Researcher: An aspartate, the middle one of three in a row, sits against the antibody's third heavy-chain loop. It belongs to the target, a carrier domain-containing protein from Pseudomonadota.

Target: MQHLEAVRNILGDVLNLGERKHTLTASSVLLGNIPELDSMAVVNVITALEEYFDFSVDDDEISAQTFETLGSLALFVEHKLSH

Starting antibody Fv: VH: EVQLQQSGAELVKPGASVKLSCTASGFTHNIYLLHWVKQRPEQGLEWIGRIELEEGKTKYDPKFQGKATITADTSSNTAYLQLSSLTSEDTAVYYCARGLRLSYWGQGTTLTVSS VL: DIVLTQSQKFMSTSVGDRVSVTCKASQNVGNYFAWYQQKPGQSPKALIYSASRRQSGVPDRFTGSGSGTDFTLTISNVQSEDLAEYFCQQNLDGLYTFGGGTKLEIK

Backbone model:
């Protein structure tokens, strides 16, 4: 997965996970499994991804499936960058 | 085509309660947040609160705690705003808005509180 | 509480002009900041999010700038359909607040 490390680091920074970010793999469940990832944190993660990767995300592009796992979030980023 | 359809205008007496509704259609994805916003003439926009549509969690501006209650029925894609102990200060247009960045807005519902 | 102040309640301009609407936050909100347009008789419409990012479908003549406490919405080459009230908004800490609005009149 092309952007997994960058996305992991952004999650760790935005959610203030510290060393816990290193436990995250592509299959790691995000929504419902990380208490820091609430609805406001989702906004902050999206904003940080937009800043880091220099793309724009519309509200209708975001779903619960987008934030299901670290892998699904990384694939979302990969899809945005291939346009 | 995405749409937020709000319930019709309400005329109510002081001291009563009212329940306004907002029904979403045309969305292909679950959007997390639905917001309610109050607008009085010449007073701009006031955010009331929001609900996470799948989990039902709410957050309110402190000015509206005890005044406003936001609920949702996911089976009908409908959110509700209940306003209690109505006074003339509650006379306003109420908008629902959806999305992390309030990208989708309903048409507004006019509430008039009058003797 | 974070207070947003739009010091100009009314502004007047002409088609083709460049106009700037300002908003000041009572504390640093980073880039958790947005602009909305409300045309007469219509619902608000999102213009700018994250201080400077244009919402999809918004013309290039709308530009957001600033960070922290001082923010500006600039409308270049003003068009007659830009007659509207413009609101700033912040969402730091999961509480949303709006500025008081600036009504733009087109001569």

Modeller: That is the target's Asp59, with numbering sequential along each chain rather than by an antibody scheme. None of these antibodies has been made or assayed, so every structure and binding effect is a prediction.

Researcher: The first round is light-chain S50H. The serine only grazes the target's Thr47 and Glu50. What does histidine do?

Modeller: It is predicted to impair binding. The variant has no reliable placement on the target, so its contacts are unknown. A ring may be too bulky this close to the helix.

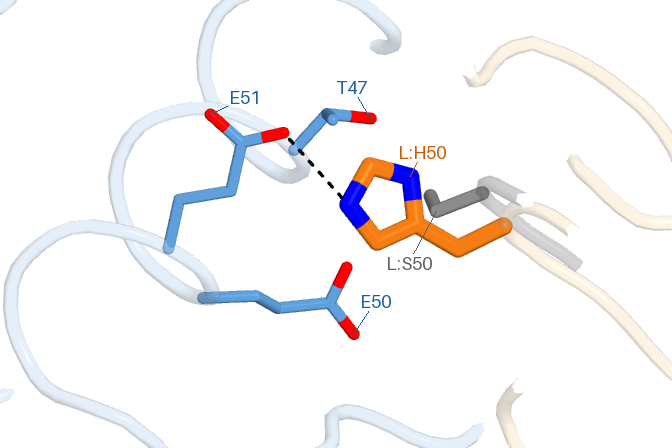
Light-chain S50H near the target's Thr47, Glu50 and Glu51, with the old side chain gray, the new one orange and target residues blue. Throughout, dashed lines are the polar contacts of just the one model drawn; the text goes by what most predictions agree on, which may be fewer bonds.

Researcher: What about heavy-chain N30E and R101Y with light-chain S56R? Asn30 brushes the target's Ile62 and Ser63, and Ser56 its Asp58. Arg101 forms a salt bridge with the target's Glu50 and hydrogen-bonds to its Val57 backbone, while its own backbone bonds to Asp59.

Modeller: Computed binding goes down, and the pose is uncertain. Tyrosine cannot supply arginine's positive charge, a plausible cause, though the three replacements cannot be separated.

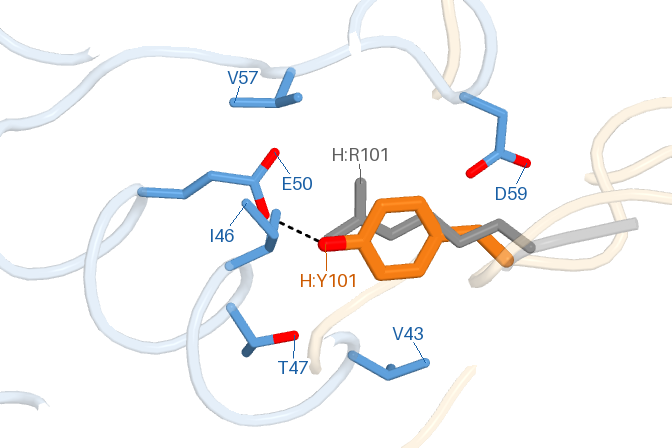
Heavy-chain R101Y with the target's Glu50, Val57 and Asp59.

Researcher: Light-chain Arg53 rests on the target's Glu50, bonds to the backbone of Glu50 and Phe55, and pairs with Asp54. How does R53F fare?

Modeller: It is expected to hurt, and no dependable pose emerges. Phenylalanine has neither charge nor side-chain hydrogen-bond donors, so it probably suits these carboxylates and carbonyls poorly.

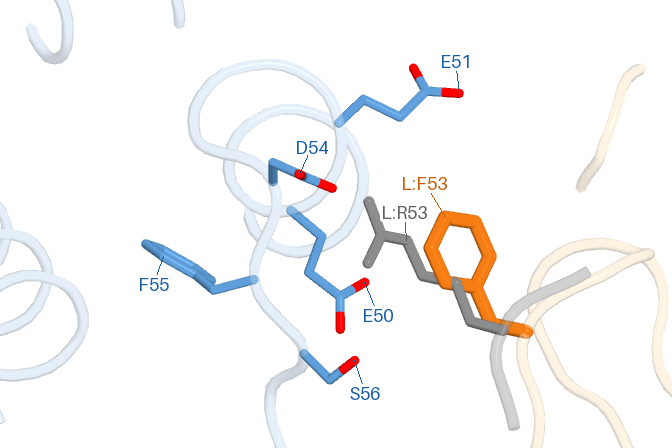
Light-chain R53F with the target's Glu50, Asp54 and Phe55.

Researcher: And light-chain N31D, where the asparagine hydrogen-bonds to the target's Glu51?

Modeller: That is predicted to weaken binding, leaving the pose in doubt. Aspartate keeps the shape but trades a donor for a negative charge, which Glu51 likely repels.

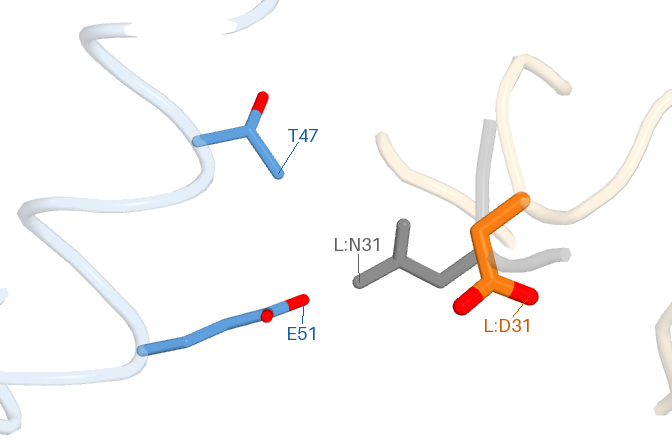
Light-chain N31D with the target's Thr47 and Glu51.

Researcher: Now the same asparagine takes N31K, alongside heavy-chain L102M, whose leucine makes only passing contact with the target's Asp59.

Modeller: The pair is predicted to improve binding, and this becomes the parent sequence. Lys31 forms a salt bridge with Glu51, and the Met102 backbone hydrogen-bonds to Asp59. Charge complementarity would fit both this and the aspartate result, but either replacement could be responsible.

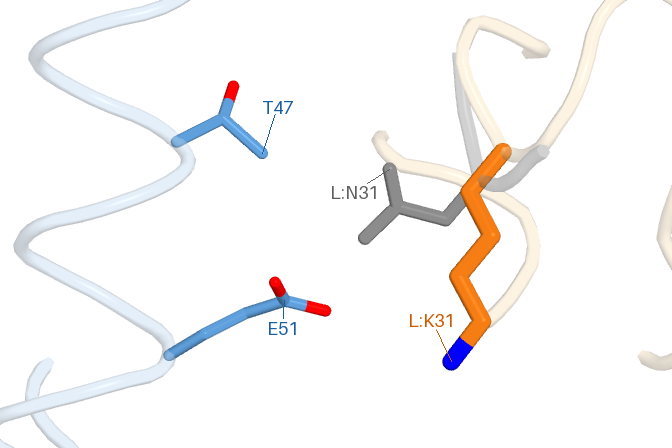
Light-chain N31K with the target's Thr47 and Glu51.

Researcher: Next come heavy-chain Y32I and R101L. Tyr32 lies against the target's Val42, and Arg101 engages its Glu50, Val57 and Asp59.

Modeller: Computed binding falls sharply, with no trustworthy pose. Leucine cannot make arginine's salt bridge, and isoleucine lacks tyrosine's broad ring. Either loss could matter.

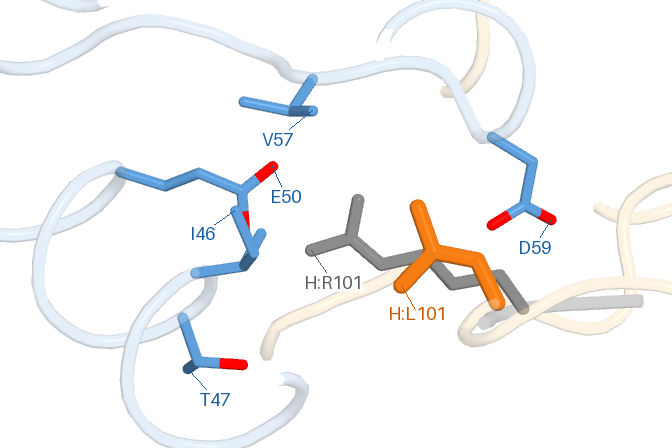
Heavy-chain R101L with the target's Glu50, Val57 and Asp59.

Researcher: Suppose heavy-chain M102L and light-chain K31N restore the residues facing the target's Asp59 and Glu51, while light-chain D93R replaces an aspartate that skims its Met40?

Modeller: Together they are predicted to destabilize the complex greatly, and its arrangement is unclear. Undoing the earlier gain probably explains part of that. Arg93, the only difference from the starting antibody, may add to it for reasons the contacts do not reveal.

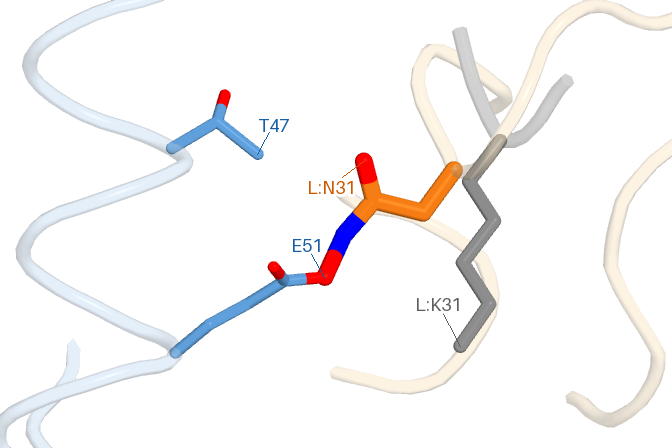
Light-chain K31N with the target's Thr47 and Glu51.

Researcher: Heavy-chain E54F comes with light-chain R53P. Glu54 hardly reaches the target's Ala64. In the parent sequence, Arg53 leans on the target's Glu50 and bonds to that residue's backbone and to the target's Ser56.

Modeller: This is expected to hurt badly, and the pose is unresolved. Proline cannot donate those bonds and may distort the loop, although the phenylalanine could share the blame.

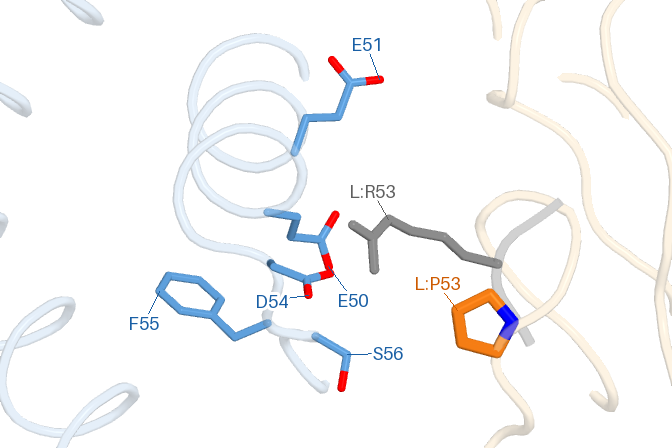
Light-chain R53P with the target's Glu50, Asp54 and Ser56.

Researcher: What of heavy-chain M102K with light-chain R53N and S56L? Met102 bonds through its backbone to the target's Asp59, Arg53 has the contacts just described, and light-chain Ser56 grazes the target's Asp58.

Modeller: They are predicted to weaken binding severely, without a credible pose. Asparagine is polar but short and neutral, so position 53 may need arginine's reach and charge. The other two replacements cloud that inference.

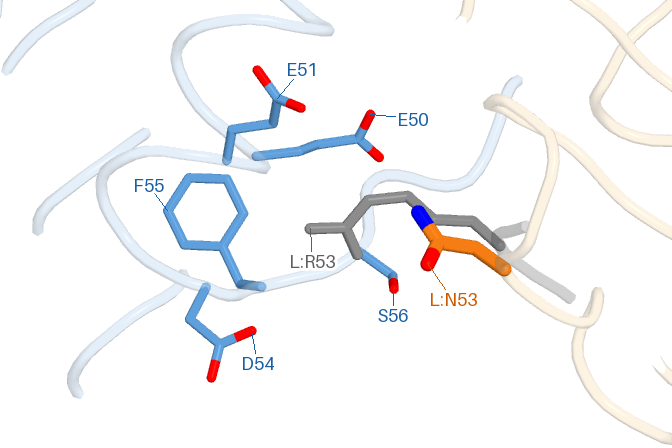
Light-chain R53N, laid onto the earlier design's pose, with the target's Glu50, Asp54 and Ser56.

Researcher: Light-chain D93E lengthens the acid at the fringe of the target's Met40. Does it matter?

Modeller: Computed binding is essentially unchanged, so the parent sequence stays. Glutamate also just skims Met40, and elsewhere heavy-chain Ile31 settles against the target's Ser63. The extra length seems to find nothing useful.

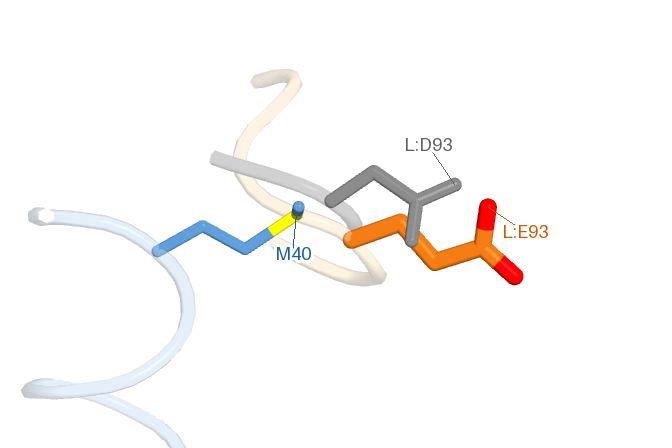
Light-chain D93E with the target's Met40.

Researcher: And heavy-chain L33I, where leucine lightly touches the target's Ser39?

Modeller: It is expected neither to help nor to hurt, and is not kept. Isoleucine touches Ser39 just as lightly. Heavy-chain His29 gains contact with the target's Glu61 and Ser63, while heavy-chain Leu100 loses the target's Val42 and light-chain Arg53 its bond to the Glu50 backbone. These shifts may cancel.

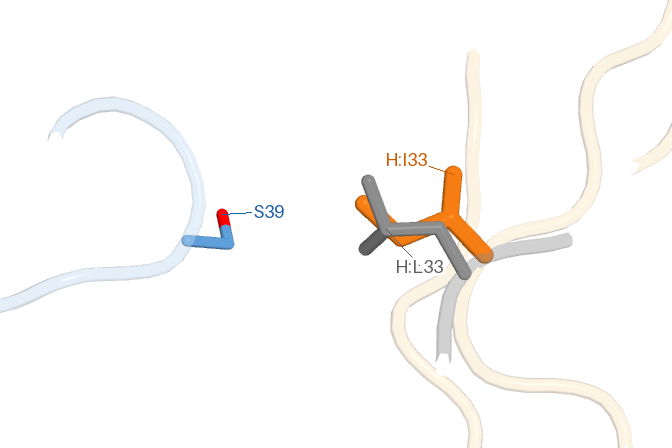
Heavy-chain L33I with the target's Ser39.

Researcher: This round combines heavy-chain N30S and R101T with light-chain D93L. Asn30 brushes the target's Ile62 and Ser63, Asp93 brushes its Met40, and Arg101 spans its Glu50, Val57 and Asp59.

Modeller: The combination is predicted to impair binding heavily, and no pose is convincing. Threonine is probably too short to span those residues, and it is uncharged. Every variant lacking Arg101 does worse in the predictions, though each carries other replacements.

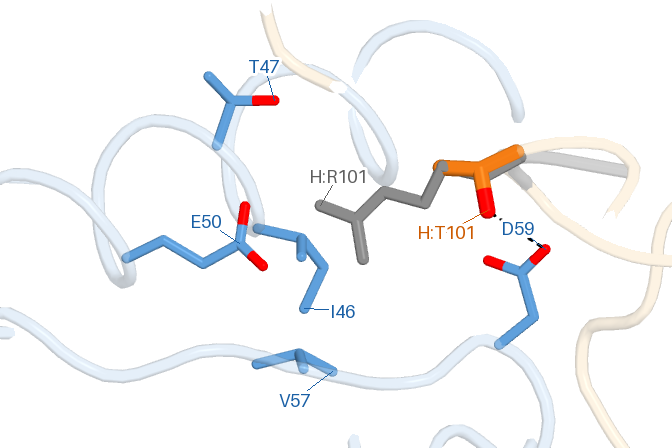
Heavy-chain R101T with the target's Glu50, Val57 and Asp59.

Researcher: Light-chain Asn91 scarcely meets the target's Val43. What happens with N91Y?

Modeller: Computed binding goes up substantially, making this the new parent sequence. Tyr91 lies against Val43, as light-chain Tyr32 now does too. Heavy-chain Arg101 gains a salt bridge with the target's Asp59, while light-chain Tyr49 loses its bond to the target's Glu50. The ring likely covers a hydrophobic patch that the small amide left exposed.

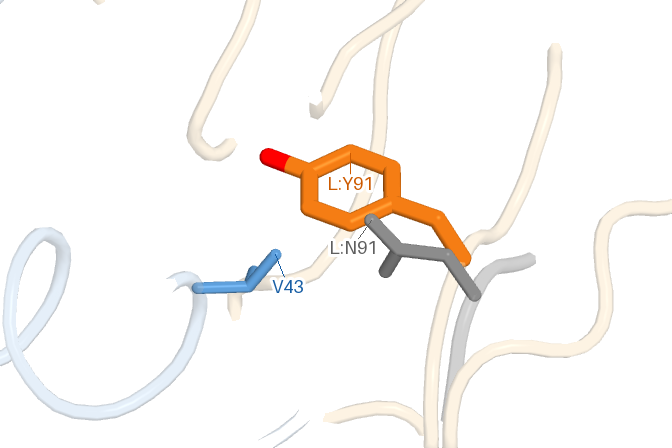
Light-chain N91Y with the target's Val43.

Researcher: Then there is heavy-chain L100Y with light-chain Y32R and S56D. Leu100 contacts the target's Val43 and Ile62, with a backbone bond to Asp59. Tyr32 covers the target's Val43, Asn44 and Thr47 and bonds to Asn44. Light-chain Ser56 now hydrogen-bonds to the target's Asp58.

Modeller: A large drop in binding is predicted. Tyr100 keeps the hydrophobic contacts but loses the backbone bond. Arg32 keeps Asn44 and Thr47 but leaves Val43. Asp56 gives up the serine's bonds and puts a negative charge beside Asp58. Repulsion and poorer coverage are both plausible, and neither is isolated.

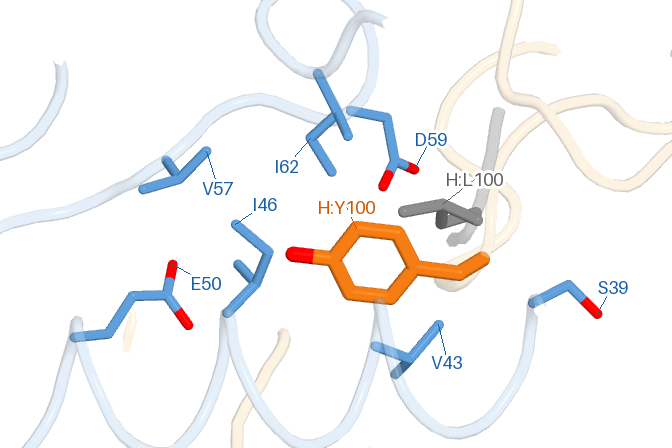
Heavy-chain L100Y with the target's Val43, Asp59 and Ile62.

Researcher: What about heavy-chain H29S and L34N with light-chain Y96F? His29 rests on the target's Ser63, while Leu34 and Tyr96 have no consistent target contact.

Modeller: These are predicted to strengthen binding and are carried forward. Phe96 meets the target's Met40, Ser29 only grazes its Ser63 and Ala64, and Asn34 makes no steady contact. Heavy-chain Glu52 gains contact with the target's Asp38 and Ser39 backbone, and heavy-chain Leu100 regains Val42, while heavy-chain Tyr104 lets go of the target's Asp60. Dropping the hydroxyl may let the ring nestle against methionine, but credit cannot be assigned to one replacement.

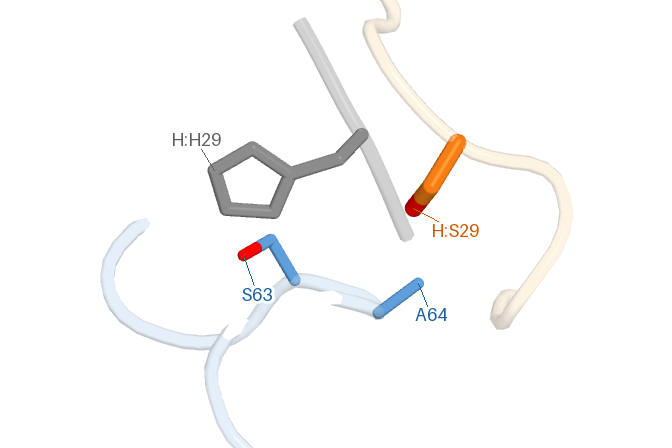
Heavy-chain H29S, with the old binder laid onto the new pose, beside the target's Ser63 and Ala64.

Researcher: Which design is best overall?

Modeller: That last one, with heavy-chain H29S, L34N and L102M and light-chain N31K, N91Y and Y96F. It has a confident pose and is predicted to bind far better than the starting antibody.

Final antibody: VH: EVQLQQSGAELVKPGASVKLSCTASGFTSNIYLNHWVKQRPEQGLEWIGRIELEEGKTKYDPKFQGKATITADTSSNTAYLQLSSLTSEDTAVYYCARGLRMSYWGQGTTLTVSS VL: DIVLTQSQKFMSTSVGDRVSVTCKASQNVGKYFAWYQQKPGQSPKALIYSASRRQSGVPDRFTGSGSGTDFTLTISNVQSEDLAEYFCQQYLDGLFTFGGGTKLEIK

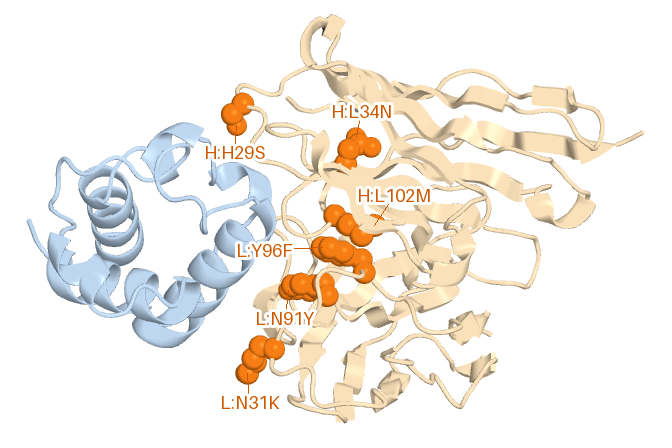
The whole final complex, with the target pale blue, the binder pale orange and side chains that differ from the start as orange spheres.

Researcher: So what does this target want from a binder?

Modeller: The predictions favor nonpolar cover for the target's Met40, Val42, Val43 and Ile62, supplied by heavy-chain Ile31 and Leu100 and light-chain Tyr91 and Phe96. Tyr91 is the clearest single gain. Light-chain Tyr32 adds a ring over the target's Asn44 and Thr47.

For the acidic stretch from the target's Glu50 to Asp59, they favor long, positive side chains: heavy-chain Arg101 and light-chain Arg53, and perhaps light-chain Lys31, which rests on Glu51 in the final pose without its earlier salt bridge. Small hydrogen-bonding serines suit light-chain positions 50 and 56 and heavy-chain position 103, beside the target's Glu50, Asp58 and Asp59 respectively.

They argue against removing either arginine, adding bulk at light-chain position 50, or placing an acid opposite the target's Glu51 and probably its Asp58.